# Helix 1 and helix 3 of a minibinder against a glutaredoxin domain: mutations and predicted effects

The target is the glutaredoxin domain-containing protein from Frigidibacter.

Target sequence: MSHNHIELFTTPTCPDCVILKRWLEAQGLVYIERDLRNPGIAEEARRRTGLRIAPITIIDGKALWGPAADQIARLRPLIGVAHAD

Starting binder sequence: DSDDERRYLEDRRSFFYWQVDSMKEFVRENLDEKTQDRFLSRISEILDEADEEVSEVDEDDIDELYRIYRRYYYLLWDLLREVREEIERSRR

Co-folded model of the target and the binder:
Amino acid sequence: MSHNHIELFTTPTCPDCVILKRWLEAQGLVYIERDLRNPGIAEEARRRTGLRIAPITIIDGKALWGPAADQIARLRPLIGVAHAD
Amino acid sequence: DSDDERRYLEDRRSFFYWQVDSMKEFVRENLDEKTQDRFLSRISEILDEADEEVSEVDEDDIDELYRIYRRYYYLLWDLLREVREEIERSRR
């Protein structure tokens, strides 16, 4: 069984973060949520990706940023086709 | 409740300015001086346009103010994508 390691950097008022979390959960994916309002978390995000703007997804070491729809499009090939026959 | 709606709008406004600051930081750290100036100028122009549109809207029209900040938030993401492409183009 393949398991993706997913970290999601969010803020409480980020609307795209809600969209992205709902989508990940609908795919049955487990993720670790990191709150960018924590200065240490924000600096970690900046160091690893160059950005501290929610949402940021790190999946198996690959950083994705941008609106939820753009990230979902990029995530689909990375998590495979779980529903393919 | 209008107090909750006003607070939500203010949080969205603050988030927009957080995005601007983070993009400026990203541009300064990753591009040469001439290219930096070009993108920093474009970020400032987007910020000025957002401020101008907001100034033309009734402060009580929360839905329209929210819509403006949301649109400029996505415009900044488009610009950030261009910055990323510029960084990739400059690598050998």

None of the binders described here has been made or tested; the structures and the effects on binding are all computed predictions.

## Helix 3 beside W65 and D70

Round 1 makes a single mutation, R81K, in helix 3 of the binder. It is predicted to leave binding about unchanged, so the starting design remains the parent. In that design, R81 forms a salt bridge with the target's D70. K81 keeps the positive charge but shows no steady contact with the target. The likely reading is that this salt bridge contributes little to the predicted binding.

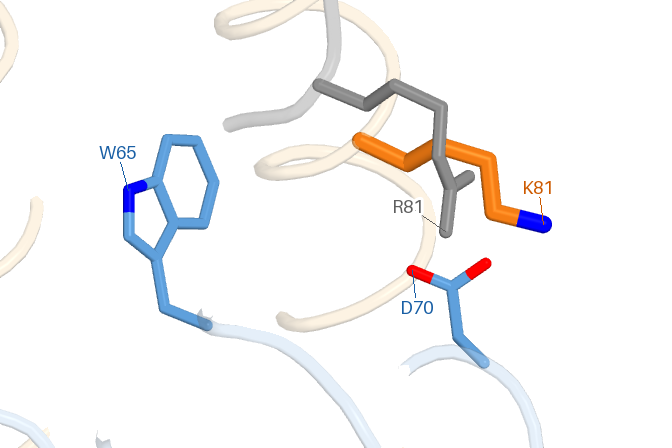
Close-up of R81K, with the old side chain in gray, the new one in orange and the target's W65 and D70 in blue. The close-ups each come from a single predicted structure, whose polar contacts are dashed; the text counts only contacts that most of the models share.

## Helix 1 along the T11 to P15 loop

Round 2 combines four mutations: D11N, F15H and S22H in helix 1, and R81K again in helix 3. Together they are predicted to improve binding, and all four are carried into the new parent. N11 still packs against the target's T13, now without a negative charge. F15 sits on T11 and A54; H15 keeps A54 and reaches C14 and P15. S22 hydrogen-bonds to the backbone of R52 and touches R52 and I53, while H22 keeps only the I53 contact. K81 now lies against W65. Elsewhere, the binder's R12 gains a salt bridge with the target's D16, while E29 loses its salt bridge with R46. A plausible reason is that the two histidines offer rings that suit a surface both polar and nonpolar, but the round cannot say which mutation matters.

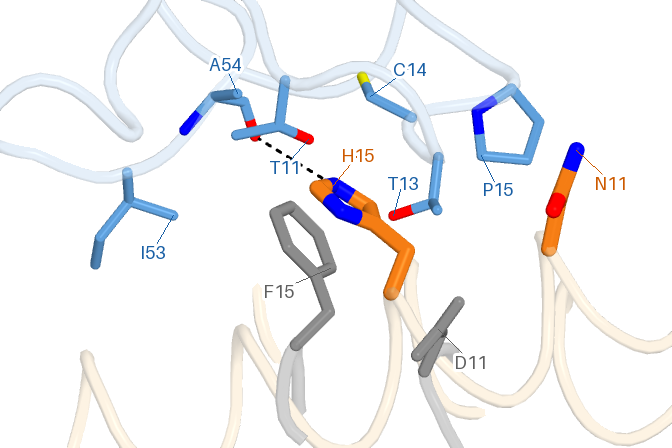
Close-up of F15H and D11N, with the target's T11, T13, C14, P15, I53 and A54.

## W77 and W18, one on each helix

Round 3 tests W77F in helix 3. This mutation is disfavored by the calculation, and the parent stays as it is. W77 lies across the target's I53, A54, P55, W65, G66 and P67. F77 still covers I53, W65, G66 and P67 but no longer reaches A54 or P55. Phenylalanine is aromatic too, so the probable cost is the smaller size of its ring.

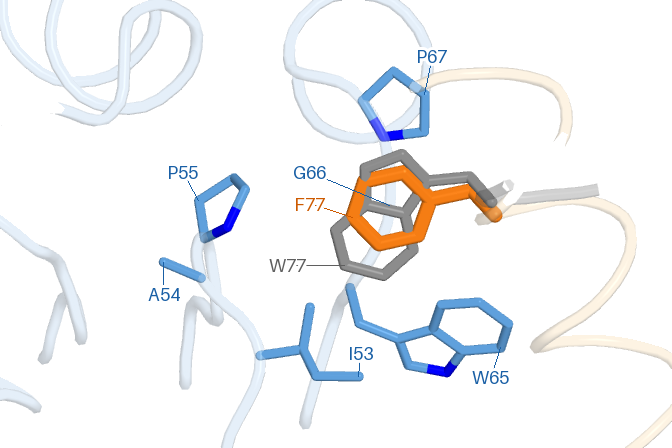
Close-up of W77F, with the target's I53, A54, P55, W65, G66 and P67.

Round 4 turns to helix 1 with W18E. The variant underperforms the parent in silico and is set aside. In the parent, W18 packs against T11, I53 and A54 of the target. E18 gives up all three contacts and gains a hydrogen bond to T13. One hydrogen bond probably does not repay the loss of a large nonpolar surface. W77, on the neighboring helix, also loses its contacts with A54 and P55.

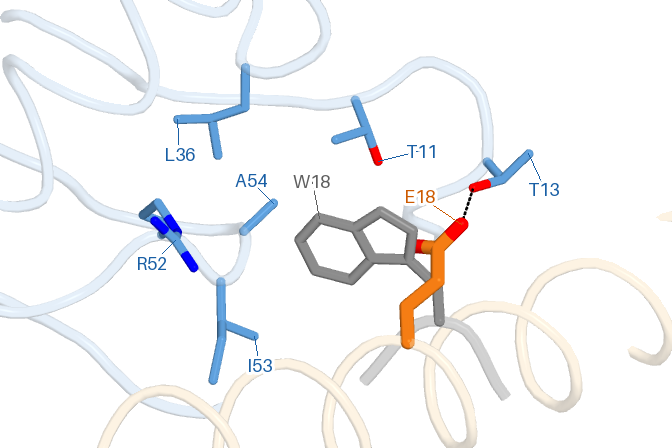
Close-up of W18E, with the target's T11, T13, L36, R52, I53 and A54.

## Helix 1 from Q19 to E29

Round 5 makes the mutation F26K. It is predicted to diminish binding by a large margin, and the parent is kept. F26 packs against the target's L51, a nonpolar contact. With K26 the model does not settle on a reliable placement, so no new contacts can be read. A charged side chain facing leucine is a likely part of the problem.

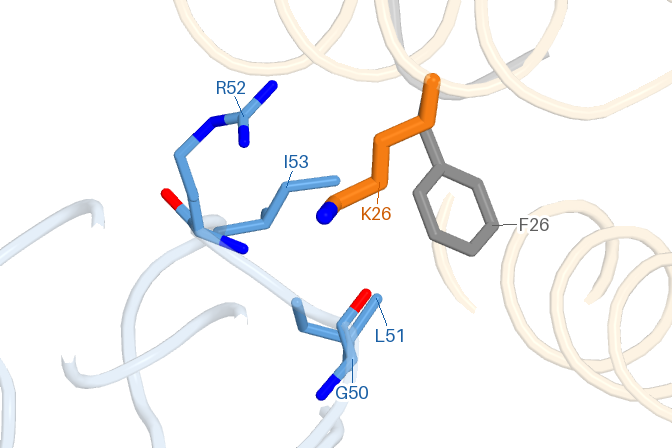
Close-up of F26K, laid onto the parent's pose, with the target's G50, L51, R52 and I53.

Round 6 brings together W18F, E25M and E29M in helix 1 and K81F in helix 3. The set is strongly disfavored by the calculation, and none of it is carried forward. In the parent, W18 covers T11, I53 and A54, E25 and E29 each form a salt bridge with the target's R52, and K81 lies on W65. The variant has no dependable predicted pose. Replacing both glutamates removes the negative charges that face R52, which may contribute, but the four effects cannot be separated.

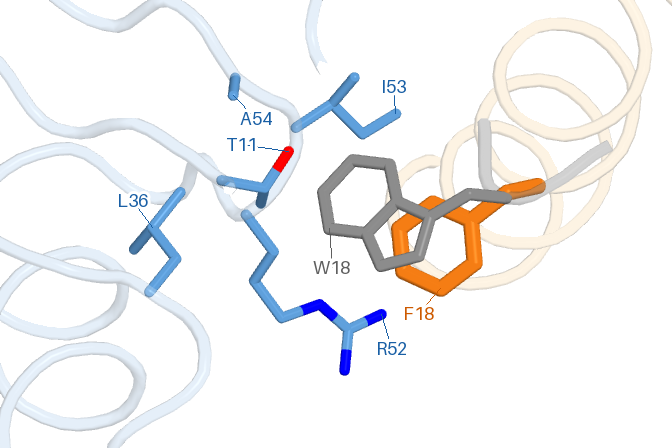
Close-up of W18F, with the target's T11, L36, R52, I53 and A54.

Round 7 changes one residue, Q19E. It is predicted to impair binding, so Q19 stays in the parent. Both Q19 and E19 pack against the target's I53, which means the direct contact does not account for the result. The side chains are close in size, and the obvious difference is the new negative charge, perhaps a poor match for nonpolar isoleucine. W77 also loses its contact with P55.

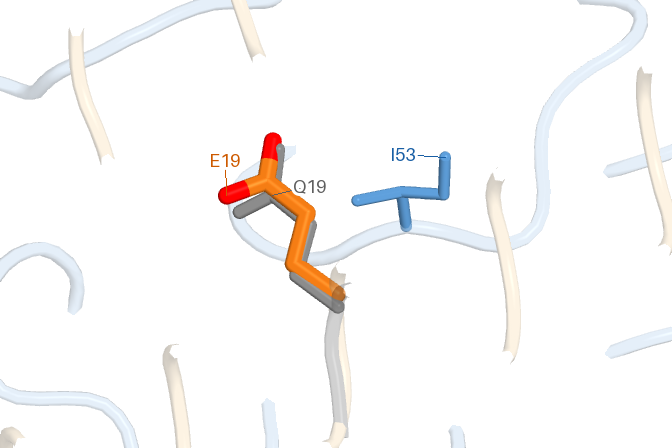
Close-up of Q19E, with the target's I53.

## Helix 3 from Y73 to R84

Round 8 returns to position 77 with W77Q. The calculation places this variant far below the parent, which is unchanged. W77 spans I53, A54, P55, W65, G66 and P67, whereas Q77 comes without a trustworthy pose. Glutamine is smaller, polar and not aromatic, so it probably cannot replace tryptophan's broad nonpolar contact.

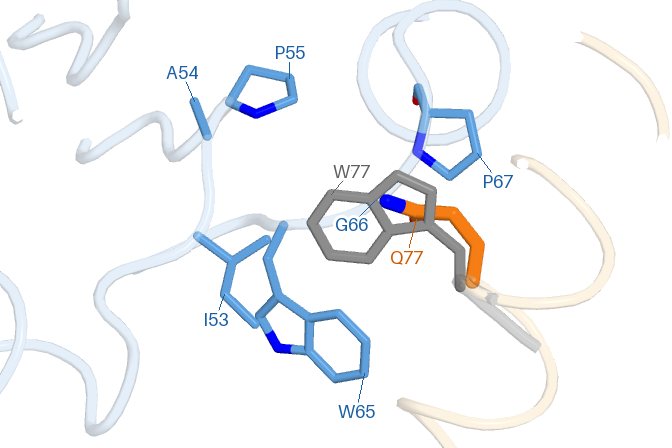
Close-up of W77Q, laid onto the parent's pose, with the target's I53, A54, P55, W65, G66 and P67.

Round 9 combines W18L and H22N in helix 1 with Y73A and W77T in helix 3. The combination is predicted to weaken binding greatly, and the parent stands. Before the change, W18 and W77 cover the nonpolar patch around I53 and A54, H22 touches I53, and Y73 packs against D16. Afterwards, the position of the binder is too uncertain to assign contacts. All four replacements lack an aromatic ring, a likely shared weakness, though no single one can be blamed.

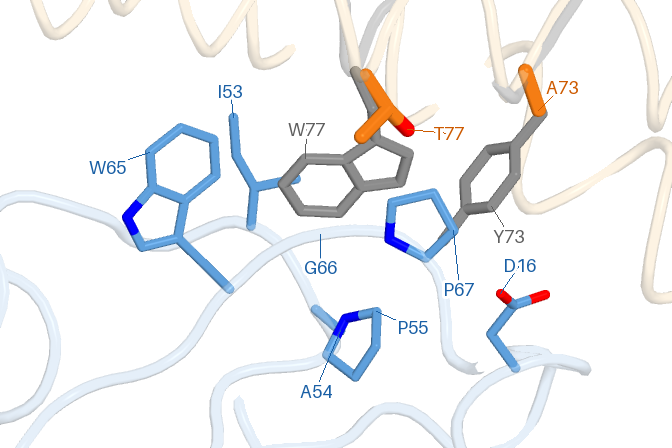
Close-up of W77T and Y73A, laid onto the parent's pose, with the target's D16, I53, A54, P55, W65, G66 and P67.

Round 10 makes one mutation near the end of helix 3, R84M. It outperforms the parent in silico and becomes part of the new parent. R84 hydrogen-bonds to the backbone of the target's T49 and packs against L51 and W65. M84 keeps only W65, so the direct contacts alone would not suggest a gain. Methionine's uncharged, nonpolar side chain may simply suit W65 better. Around it, H15 now touches T13, and Y74 gains a hydrogen bond to D16, while R12 loses its salt bridge with D16.

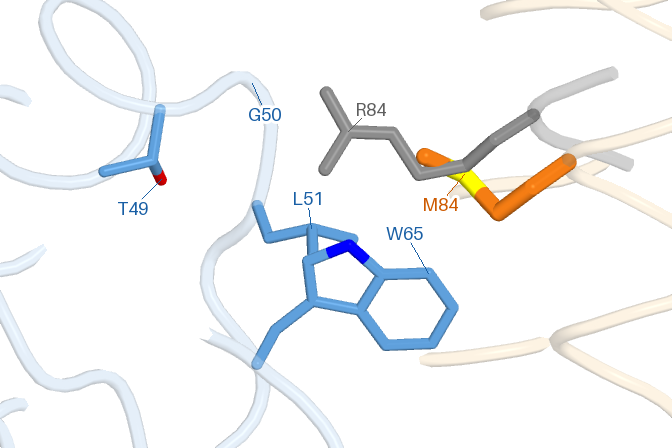
Close-up of R84M, with the target's T49, G50, L51 and W65.

## Both helices around C14 to D16 and R52

Round 11 joins R12Q and H15A in helix 1 to Y73M and L80I in helix 3. Together they are predicted to impair binding severely, and all four are dropped. Q12 keeps the contact that R12 makes with P15, and I80 touches L51 and I53 as well as the W65 that L80 already packs against. The visible losses lie elsewhere. H15 hydrogen-bonds to T13 and packs on T13, C14 and P15, but A15 only grazes C14 and P15. M73 has no steady contact, and Y74 loses its hydrogen bond to D16. Alanine's small side chain probably leaves the loop poorly covered, although its share of the drop is unknown.

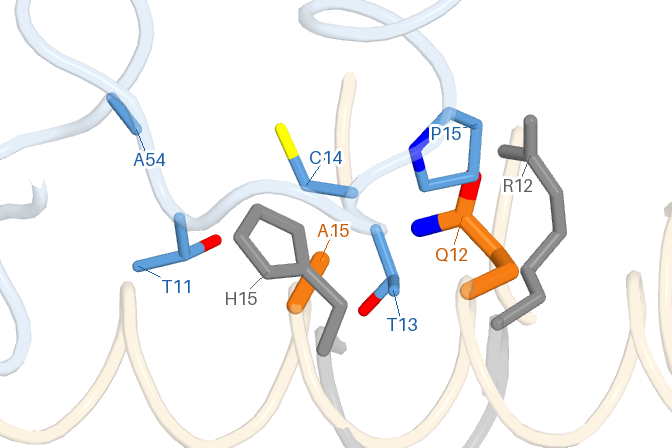
Close-up of H15A and R12Q, with the target's T11, T13, C14, P15 and A54.

Round 12 combines E25K and E29L in helix 1 with Y73W and K81F in helix 3. This set is heavily disfavored by the calculation and leaves the parent untouched. In the parent, E25 and E29 both pair with the target's R52, Y73 makes light contact with D16, A54 and P55, and K81 packs on W65 and forms a salt bridge with D70. None of the new side chains can be placed with confidence. K25 would bring positive charge toward positive R52, a likely penalty, but one bundled with three other mutations.

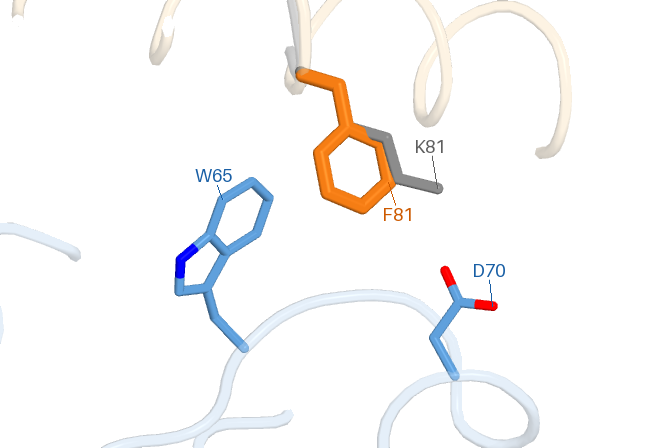
Close-up of K81F, laid onto the parent's pose, with the target's W65 and D70.

Round 13 isolates Y74V. The variant is predicted to diminish binding, and Y74 is retained. Y74 hydrogen-bonds to the target's D16 and packs against D16 and P67. V74 keeps only a faint contact with P67. Valine has neither the ring nor the hydroxyl group of tyrosine, which fits the loss. R12 regains its salt bridge with D16 and Y73 packs against the same residue, yet the variant still falls short.

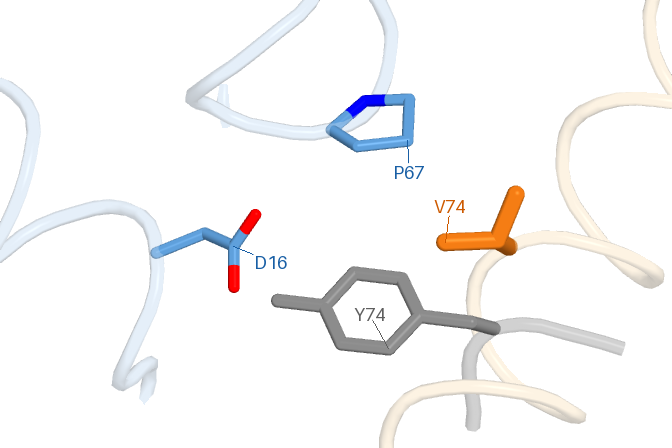
Close-up of Y74V, with the target's D16 and P67.

## Helix 1 from R12 to F26

Round 14 pairs two helix 1 mutations, R12T and F26H. The pair is predicted to boost binding, and both enter the parent. T12 touches P15 more lightly than R12 does, while H26 preserves the contact with L51. Y8 now packs on P15, R70 forms a salt bridge with D16, and Y73 packs on D16. Against that, E25 loses its salt bridge with R52 and Y74 loses its contacts with D16. Histidine keeps an aromatic ring beside L51, which may be why it is tolerated, but the gain belongs to the pair.

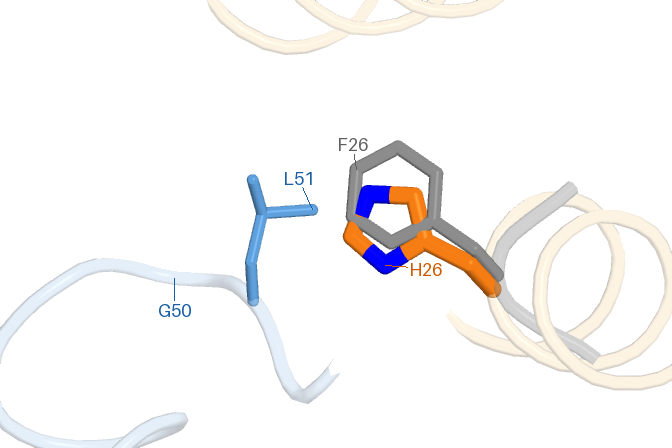
Close-up of F26H, with the target's G50 and L51.

Round 15 unites W18E in helix 1 with R70Y and W77F in helix 3. The trio is predicted to weaken binding by a wide margin, and the parent is kept. There, W18 packs on T11 and I53, R70 pairs with D16, and W77 covers its stretch from I53 to P67. The variant yields no pose firm enough to interpret. Losing nonpolar surface at both tryptophans is the likeliest burden; R70Y also removes a positive charge facing D16.

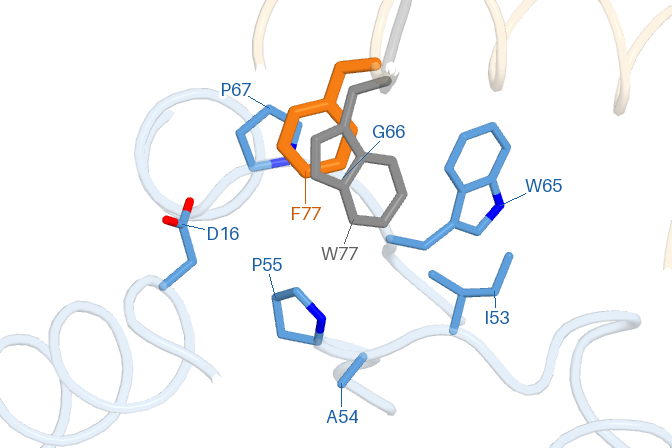
Close-up of W77F, laid onto the parent's pose, with the target's D16, I53, A54, P55, W65, G66 and P67.

Round 16 introduces Q19V and E25D in helix 1 and D51E in helix 2. The combination is favored by the calculation, and all three mutations are kept. V19 packs on I53, as Q19 does. Positions 25 and 51 have no steady target contact before or after, and both keep their negative charge. Nearby, H15 gains a hydrogen bond to the backbone of A54 and packs on that residue, which W18 also touches again. Nonpolar valine plausibly suits I53, but the round does not isolate it.

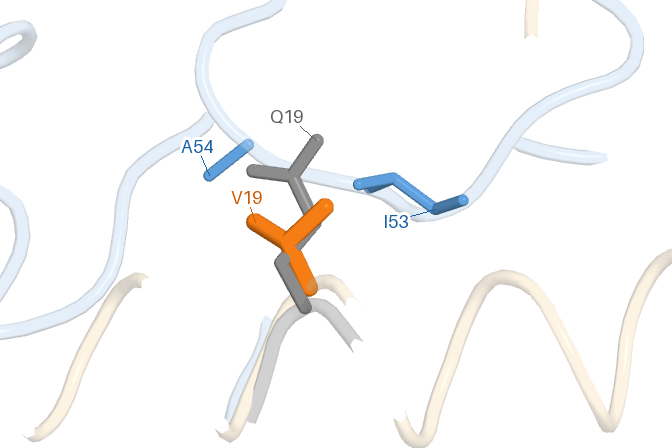
Close-up of Q19V, with the target's I53 and A54.

## The final design

The design from round 16 is the overall best, and it is predicted to bind far better than the starting design.

Final binder sequence: DSDDERRYLENTRSHFYWVVDHMKDHVRENLDEKTQDRFLSRISEILDEAEEEVSEVDEDDIDELYRIYRRYYYLLWDLLKEVMEEIERSRR

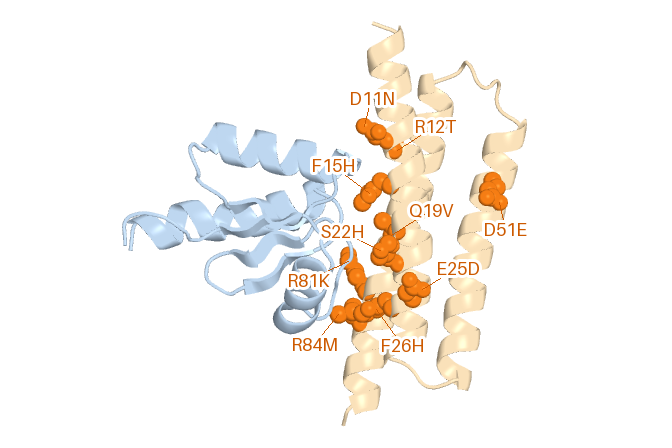
The whole final complex, with the target in pale blue, the binder in pale orange and the side chains that differ from the start as orange spheres.

## What this target wants from a binder

The predictions favor two broad aromatic anchors over the target's nonpolar patch. W77 covers I53 to P55 and W65 to P67, and W18 covers T11, I53 and A54. At 77, even phenylalanine alone is predicted to cost binding, and glutamine costs far more. At 18, glutamate alone is unfavorable; phenylalanine and leucine appear only in failing combinations.

Around these anchors, the side chain should match its neighbor. Position 19, facing I53, accepts glutamine or valine but not the charge of glutamate. Position 26, on L51, accepts phenylalanine or histidine, while lysine is strongly disfavored. Methionine at 84 is favored over arginine beside W65. Tyrosine at 74 is worth keeping near D16 and P67, since valine is predicted to be worse.

Other advice is more tentative, because the mutations came in groups. Histidine at 15 and 22 belongs to a favorable set, and alanine at 15 to a poor one. Charge should complement the target: a positive residue at 70 can pair with D16, and a negative one at 29 with R52. At 81, lysine performs about as well as arginine, while phenylalanine appears only in poor combinations. What the predictions most clearly advise against is shrinking W77 or placing charge against the nonpolar patch at positions 18, 19 and 26.